# Tuning a nanobody against a clostridial DnaJ domain

A phenylalanine sits in a helix near the far end of the target's chain, offering a flat, oily ring amid many charged side chains. The target is a DnaJ domain-containing protein from Clostridium, possibly just one domain of it, and the binder is a nanobody. All structures and outcomes here come from computer predictions judged at the interface, with nothing measured.

Target sequence: MDNLYDILQIDDKTRDIEIKKAYIKMLRKYPPEKCSEEFKKIREAYEILIDPVLKAEYNAFINHKDNINEYRKKVTMH

Starting nanobody: DVQLVESGGGLVQPGGSLRLSCAASESLSSFYRMAWYRQGPGEQRELVAVISSDGSTAYADSVKGRFTISRDNAKNMVYLLMSNLRPEDTAVYYCNRLGRGPWGQGTQVTVSS

Numbering runs sequentially along each chain and follows no antibody scheme. Each variant makes one swap in the nanobody and is compared with the current lead, initially the starting design.

## Serine in place of Val50

Problem: Val50, in CDR2, rests against the target's Met1 and Phe61. Does serine here improve binding?

Solution: No, predicted binding declines sharply, and the variant has no reliable placement on the target. A small polar side chain is probably a poor partner for these two hydrophobic residues. Val50 stays.

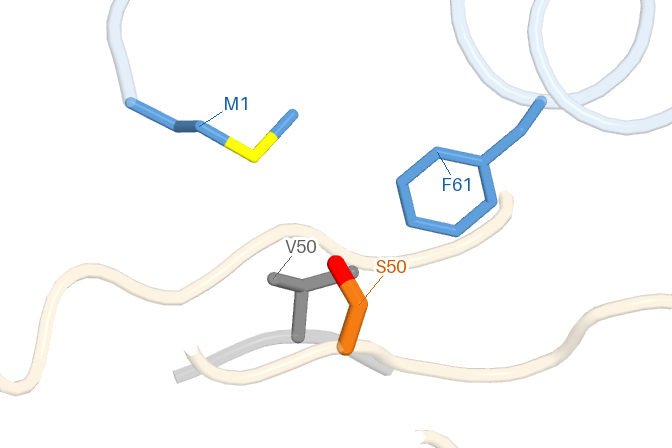
Serine in place of Val50 beside the target's Met1 and Phe61, with the old side chain gray, the new one orange and target residues blue. In every panel, a dashed line is a polar contact in that particular model; a bond that most other predictions lack is treated as absent in the text.

## Asparagine in place of Leu98

Problem: Leu98, in CDR3, lies against the target's Glu44 and Ile48. What is your call on asparagine: keep, cut or indifferent?

Solution: Cut; predicted binding worsens greatly, and the docking becomes uncertain. Asparagine is close to leucine in size, so the likely trouble is a polar amide facing the hydrocarbon of Ile48.

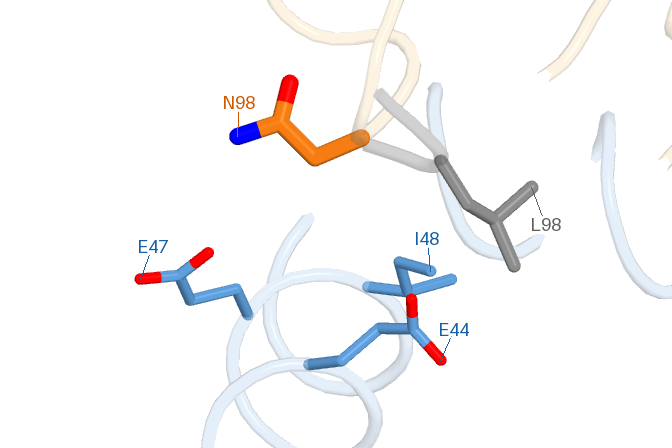
Asparagine in place of Leu98, overlaid on the earlier pose, with the target's Glu44, Glu47 and Ile48.

## Isoleucine in place of Ala58

Problem: The binder's Ala58, in CDR2, contacts the target's Met1 and Phe61. Does isoleucine make a better or a worse binder?

Solution: Neither; the prediction stays comparable, so the lead stands. Isoleucine meets the same partners. The binder's Ser30 gains a backbone hydrogen bond to the target's Arg43, but the binder's Arg97 also comes near that like charge. Extra hydrophobic bulk seems to fit without helping.

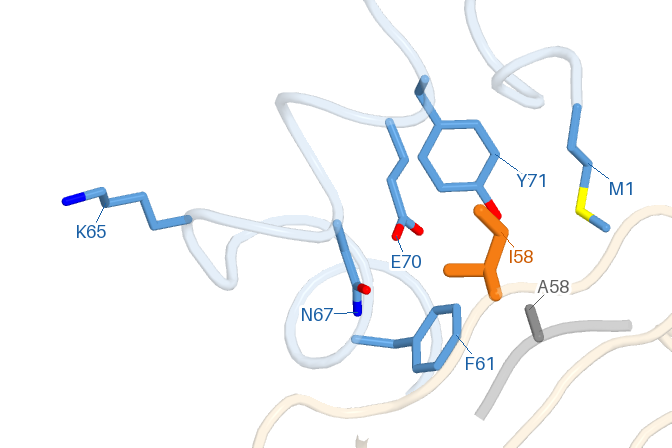
Isoleucine in place of Ala58, with target residues including Met1, Phe61 and Lys65.

## Threonine in place of Ile51

Problem: Ile51, in CDR2, only grazes the target's Met1. Does threonine enhance binding?

Solution: No, predicted binding is essentially unaltered. Threonine grazes Met1 too, and the binder's Ser56 settles against that methionine. Position 51 appears too peripheral for this change to matter, and Ile51 remains.

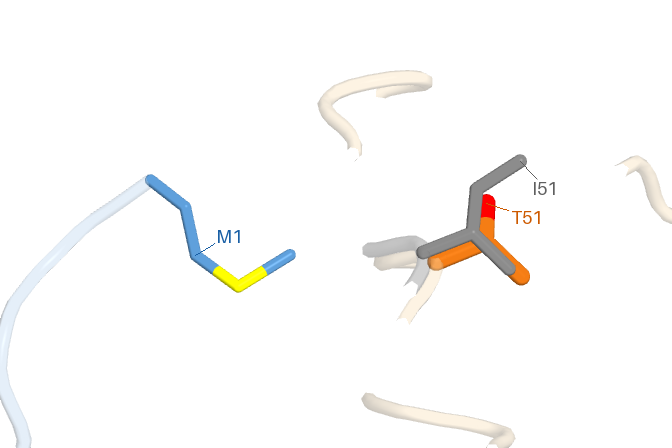
Threonine in place of Ile51, near the target's Met1.

## Serine in place of Leu98

Problem: The lead's Leu98 leans on the target's Glu44 and Ile48. Would serine tighten or loosen the grip?

Solution: Loosen it greatly, by prediction, leaving no dependable model of the complex. Serine is short as well as polar, and presumably cannot cover Ile48 as leucine does. The swap is dropped.

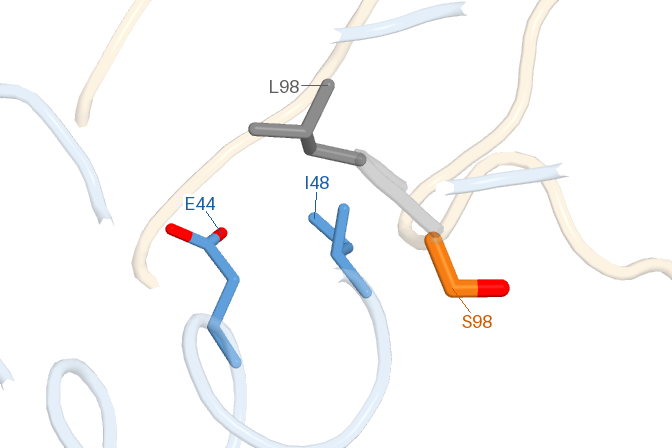
Serine in place of Leu98, overlaid on the earlier pose, with the target's Glu44 and Ile48.

## Phenylalanine in place of Tyr59

Problem: Tyr59, in CDR2, brushes the target's Phe61. Does phenylalanine improve on the current lead?

Solution: No, predicted binding is on a par. The contact stays faint, which suggests that the tyrosine hydroxyl contributes little to this interface. The lead keeps Tyr59.

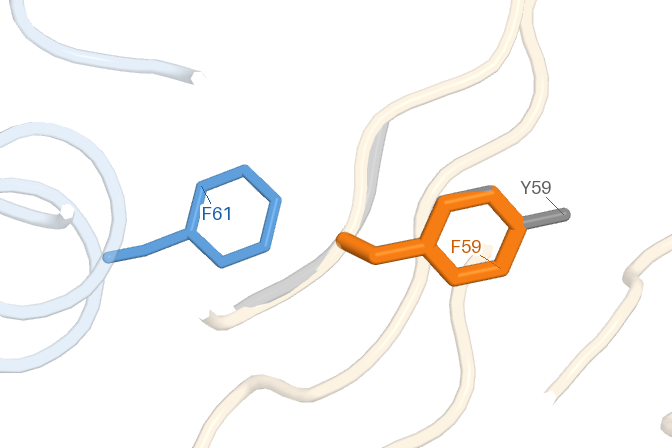
Phenylalanine in place of Tyr59, near the target's Phe61.

## Isoleucine in place of Tyr59

Problem: Isoleucine removes the ring from Tyr59, that glancing neighbor of the target's Phe61. Keep, cut or indifferent?

Solution: Indifferent; computed binding is flat, and the lead is unchanged. Isoleucine also just skims Phe61, so the interface apparently needs neither the hydroxyl nor the ring.

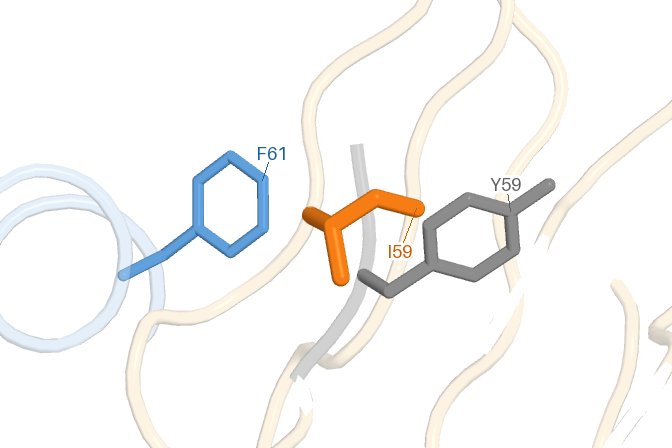
Isoleucine in place of Tyr59, near the target's Phe61.

## Methionine in place of Gly99

Problem: Gly99, in CDR3, makes only slight contact with the target's Ile48 and Leu54. Is the binder better or worse with methionine?

Solution: Worse, in the prediction, and its position on the target becomes unclear. Methionine suits hydrophobic neighbors chemically, but may be too long for the space. Gly99 stays in the lead.

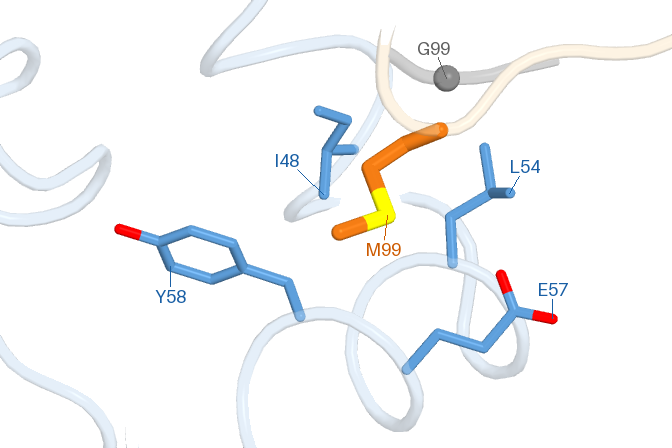
Methionine in place of Gly99, overlaid on the earlier pose, with the target's Ile48, Leu54, Glu57 and Tyr58.

## Arginine in place of Leu98

Problem: Leu98 touches both an acidic and a hydrophobic target residue, Glu44 and Ile48. Does arginine enhance binding?

Solution: No, it greatly reduces predicted binding, and no trustworthy pose emerges. Arginine could in principle pair with the glutamate, but it fares as poorly as asparagine and serine. Hydrophobic contact with Ile48 is likely what counts, so leucine is retained.

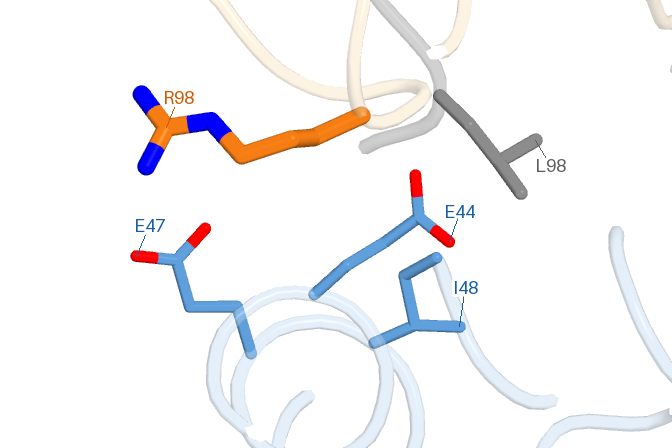
Arginine in place of Leu98, overlaid on the earlier pose, with the target's Glu44, Glu47 and Ile48.

## Asparagine in place of Ser30

Problem: Ser30, in CDR1, sits just within reach of the target's Lys40 and Arg43. Would asparagine tighten or loosen the hold?

Solution: Neither, the model suggests. Asparagine stays at the fringe of both residues, where one small polar side chain seems as good as the other. Ser30 remains.

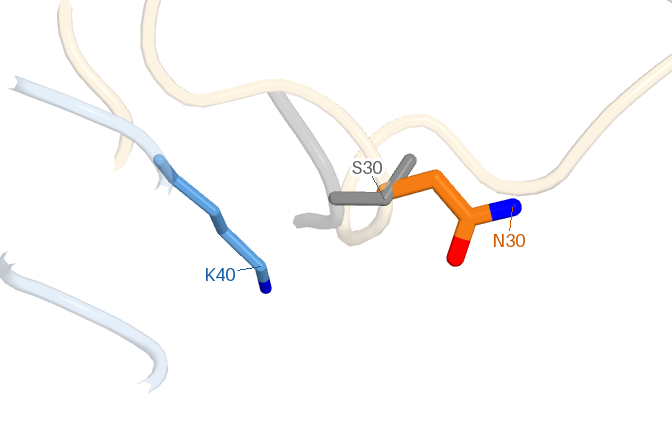
Asparagine in place of Ser30, near the target's Lys40.

## Asparagine in place of Ser52

Problem: Ser52, in CDR2, lightly touches the target's Met1. Does binding improve with asparagine?

Solution: No, it is predicted to be on a par, and the lead stands. Asparagine presses more fully on Met1. The binder's Tyr32 gains a backbone hydrogen bond to the target's Glu44, and its Arg100 meets the target's Glu47. However, the binder's Arg33 loses its packing against Met1 and Glu44 and its hydrogen bond to the target's Asp2 backbone. Gains and losses may cancel.

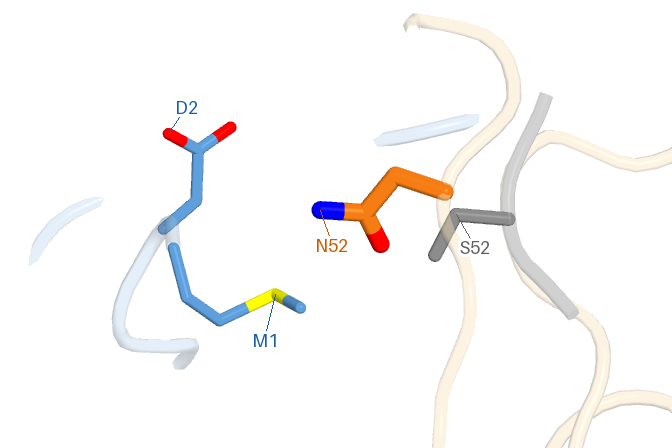
Asparagine in place of Ser52, with the target's Met1 and Asp2.

## Glutamate in place of Ala58

Problem: The binder's Ala58 sits against the target's Met1 and Phe61. Glutamate brings length and a negative charge: keep, cut or indifferent?

Solution: Keep; predicted binding improves, and this variant becomes the current lead. Glu58 retains both partners. The binder's Tyr32 now hydrogen-bonds to the target's Asp2 and lies against its Glu44, and the Ser30 backbone bond seen with isoleucine returns.

Since isoleucine gave no benefit, bulk alone is an unlikely cause. The target's nearby Lys65 might favor a negative charge, but no salt bridge appears, so the contacts leave the reason open.

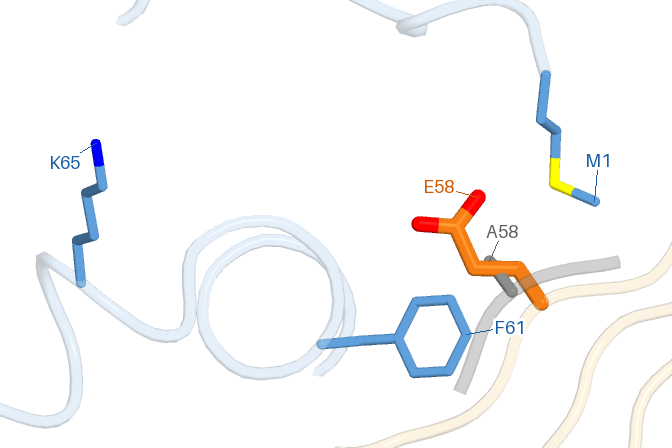
Glutamate in place of Ala58, with the target's Met1, Phe61 and Lys65.

## Tyrosine in place of Arg33

Problem: Arg33, in CDR1, contacts the target's Met1 and hydrogen-bonds to the backbone of its Asp2. It also holds the target's Glu44 through packing, a salt bridge and a backbone hydrogen bond. Does tyrosine make a better or a worse binder?

Solution: A better one, by prediction, and it takes over as lead, carrying Glu58 along. Tyr33 gives up the salt bridge and the Asp2 bond, keeps the backbone bond to Glu44, and nestles against the target's Met1, Leu4 and Lys41. A broad ring probably suits these hydrocarbon surfaces better than a charged group does.

Elsewhere, the binder's Tyr32 trades its Asp2 bond and Glu44 packing for a backbone bond to Glu44, and Ser30 loses its backbone bond. The binder's Leu47 and Ser56 reach the target's Tyr58 and Met1, respectively.

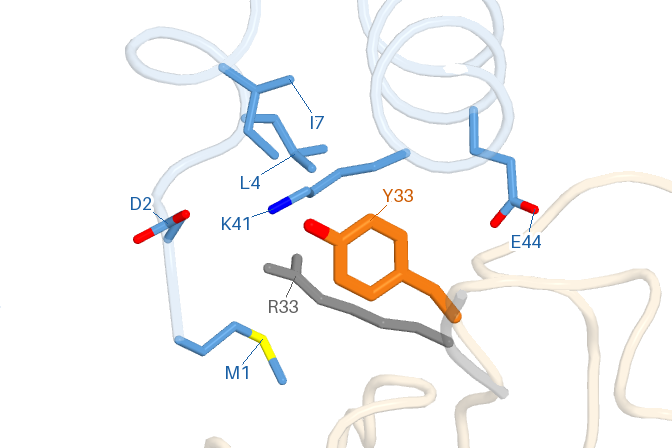
Tyrosine in place of Arg33, with target residues including Met1, Asp2, Leu4, Lys41 and Glu44.

## Phenylalanine in place of Ser52

Problem: Ser52 has only marginal contact with the target's Met1. Does phenylalanine enhance binding?

Solution: No, it reduces predicted binding drastically, and the complex cannot be modelled with confidence. Asparagine was tolerated in an earlier lead, so the ring is probably too large for this spot. Ser52 stays.

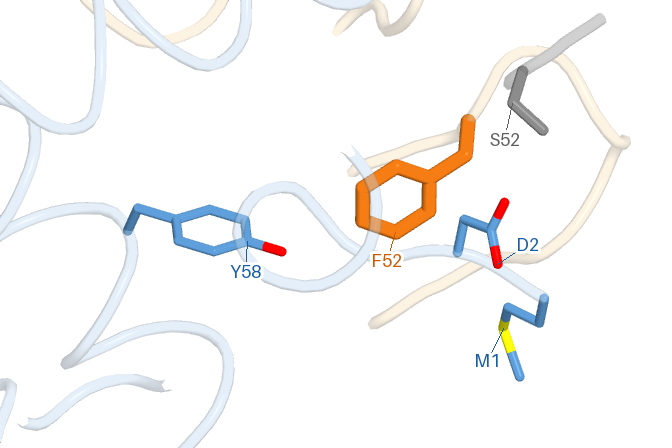
Phenylalanine in place of Ser52, with the target's Met1, Asp2 and Tyr58.

## Aspartate in place of Ser56

Problem: In the current lead, Ser56 of CDR2 rests on the target's Met1. Would aspartate tighten or loosen the grip?

Solution: Neither, as computed. Aspartate keeps that contact and finds no new partner, so its charge seems neither to help nor to hinder. The lead keeps serine.

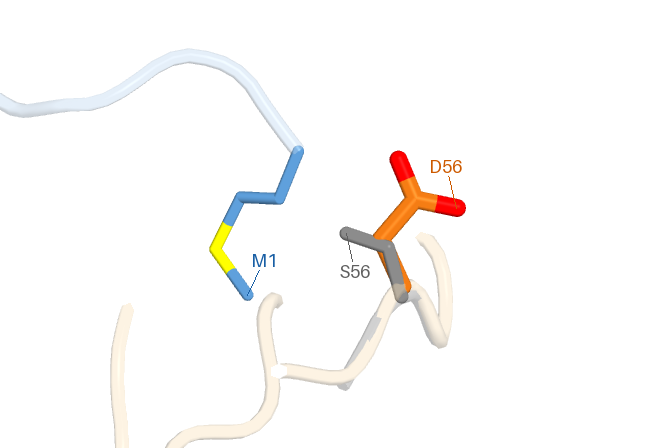
Aspartate in place of Ser56, beside the target's Met1.

## Valine in place of Tyr33

Problem: Tyr33 lies against the target's Met1, Leu4 and Lys41, with a backbone hydrogen bond to its Glu44. Does valine improve binding?

Solution: No, predicted binding declines steeply, with no convincing docked arrangement. Hydrophobic character alone seems insufficient: arginine and tyrosine both reach far from the backbone, and valine probably falls short. Tyr33 stays.

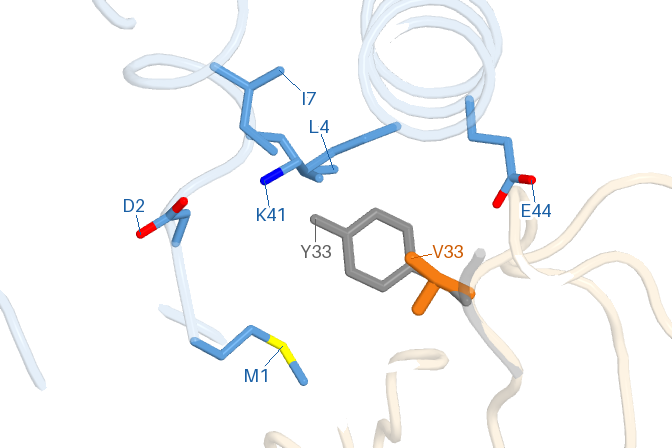
Valine in place of Tyr33, overlaid on the earlier pose, with target residues including Met1, Leu4, Lys41 and Glu44.

## Glutamate in place of Tyr32

Problem: Tyr32, in CDR1, lies along the target's Lys40 and Lys41 and makes a backbone hydrogen bond to its Glu44. For glutamate, is it keep, cut or indifferent?

Solution: Cut; predicted binding worsens greatly. Glutamate keeps the same contacts, and the binder's Tyr33 even adds packing against Glu44, so the contacts do not explain the drop. Perhaps the ring covers the lysines' hydrocarbon stems better, or the target's Glu37 and Glu44 repel the new charge.

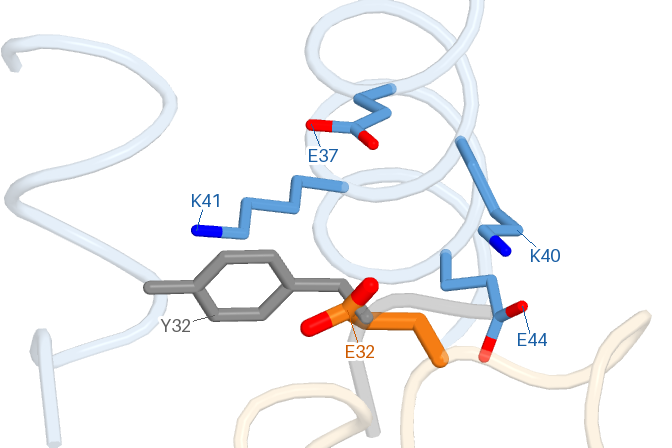
Glutamate in place of Tyr32, with the target's Glu37, Lys40, Lys41 and Glu44.

## Alanine in place of Gly99

Problem: In the current lead, Gly99 just brushes the target's Leu54. Is the binder better or worse with alanine?

Solution: Better, according to the prediction, and Ala99 joins Tyr33 and Glu58 in the new lead. Alanine tucks against the target's Glu44 and Ile48, while the binder's Arg100 settles on Leu54. The binder's Arg45 loses its salt bridge to the target's Glu57, and its Leu47 leaves the target's Tyr58. A methyl group likely fills a gap too small for methionine, and may also steady the loop.

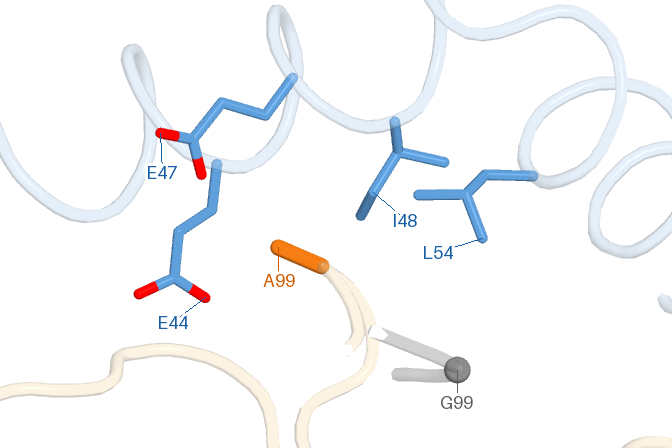
Alanine in place of Gly99, with the old binder overlaid on the new pose beside the target's Glu44, Glu47, Ile48 and Leu54.

## Phenylalanine in place of Ala99

Problem: Ala99 fits against the target's Glu44 and Ile48. Does phenylalanine enhance binding?

Solution: No, predicted binding falls a long way, and Ala99 stays. The ring keeps Ile48 but leaves Glu44, meeting the target's Glu57 and Tyr58. The binder's Glu58 gains packing and a salt bridge with the target's Lys65, and Ser30 regains its backbone bond. However, the binder's Ser56, Ala60 and Arg100 come away from the target's Met1, Phe61 and Leu54, respectively. As with methionine, excess bulk is the likely problem, here apparently shifting the binder.

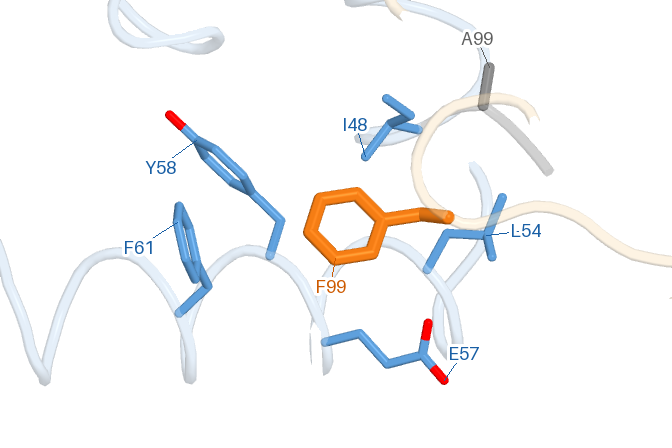
Phenylalanine in place of Ala99, with the old binder overlaid on the new pose beside the target's Ile48, Leu54, Glu57, Tyr58 and Phe61.

## What this target wants from a binder

The best design has tyrosine in place of Arg33, glutamate in place of Ala58 and alanine in place of Gly99. It is predicted to bind far better than the starting nanobody, with a confidently modelled interface.

Final nanobody: DVQLVESGGGLVQPGGSLRLSCAASESLSSFYYMAWYRQGPGEQRELVAVISSDGSTEYADSVKGRFTISRDNAKNMVYLLMSNLRPEDTAVYYCNRLARGPWGQGTQVTVSS

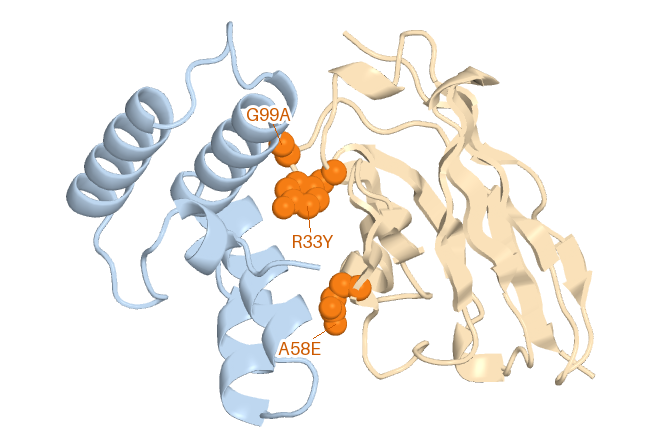
The whole final complex, with the target pale blue, the binder pale orange and the side chains that differ from the start as orange spheres.

The predictions favor covering the target's Met1 and Phe61, using a hydrophobic valine at binder position 50, supported by framework Leu47 and Ala60. Glutamate is preferred at binder position 58, for uncertain reasons. In CDR1 they favor tyrosines at 32 and 33, covering the target's Lys40, Lys41, Met1 and Leu4 while making backbone hydrogen bonds with its Glu44. In CDR3 they favor leucine at 98 and a small alanine at 99, both against the target's Ile48.

Polar links complete the modelled interface, though no swap tests them directly. The binder's Arg97 and Arg100 form salt bridges with the target's Glu47 and Glu57, and its Ser29 and Asp61 hydrogen-bond with the target's Lys40 and His64.

Binder positions 30, 51, 56 and 59 tolerate the swaps tried without predicted gain. The predictions argue against serine at 50, polar or charged side chains at 98, a short valine at 33, glutamate at 32, and bulky side chains at 52 or 99.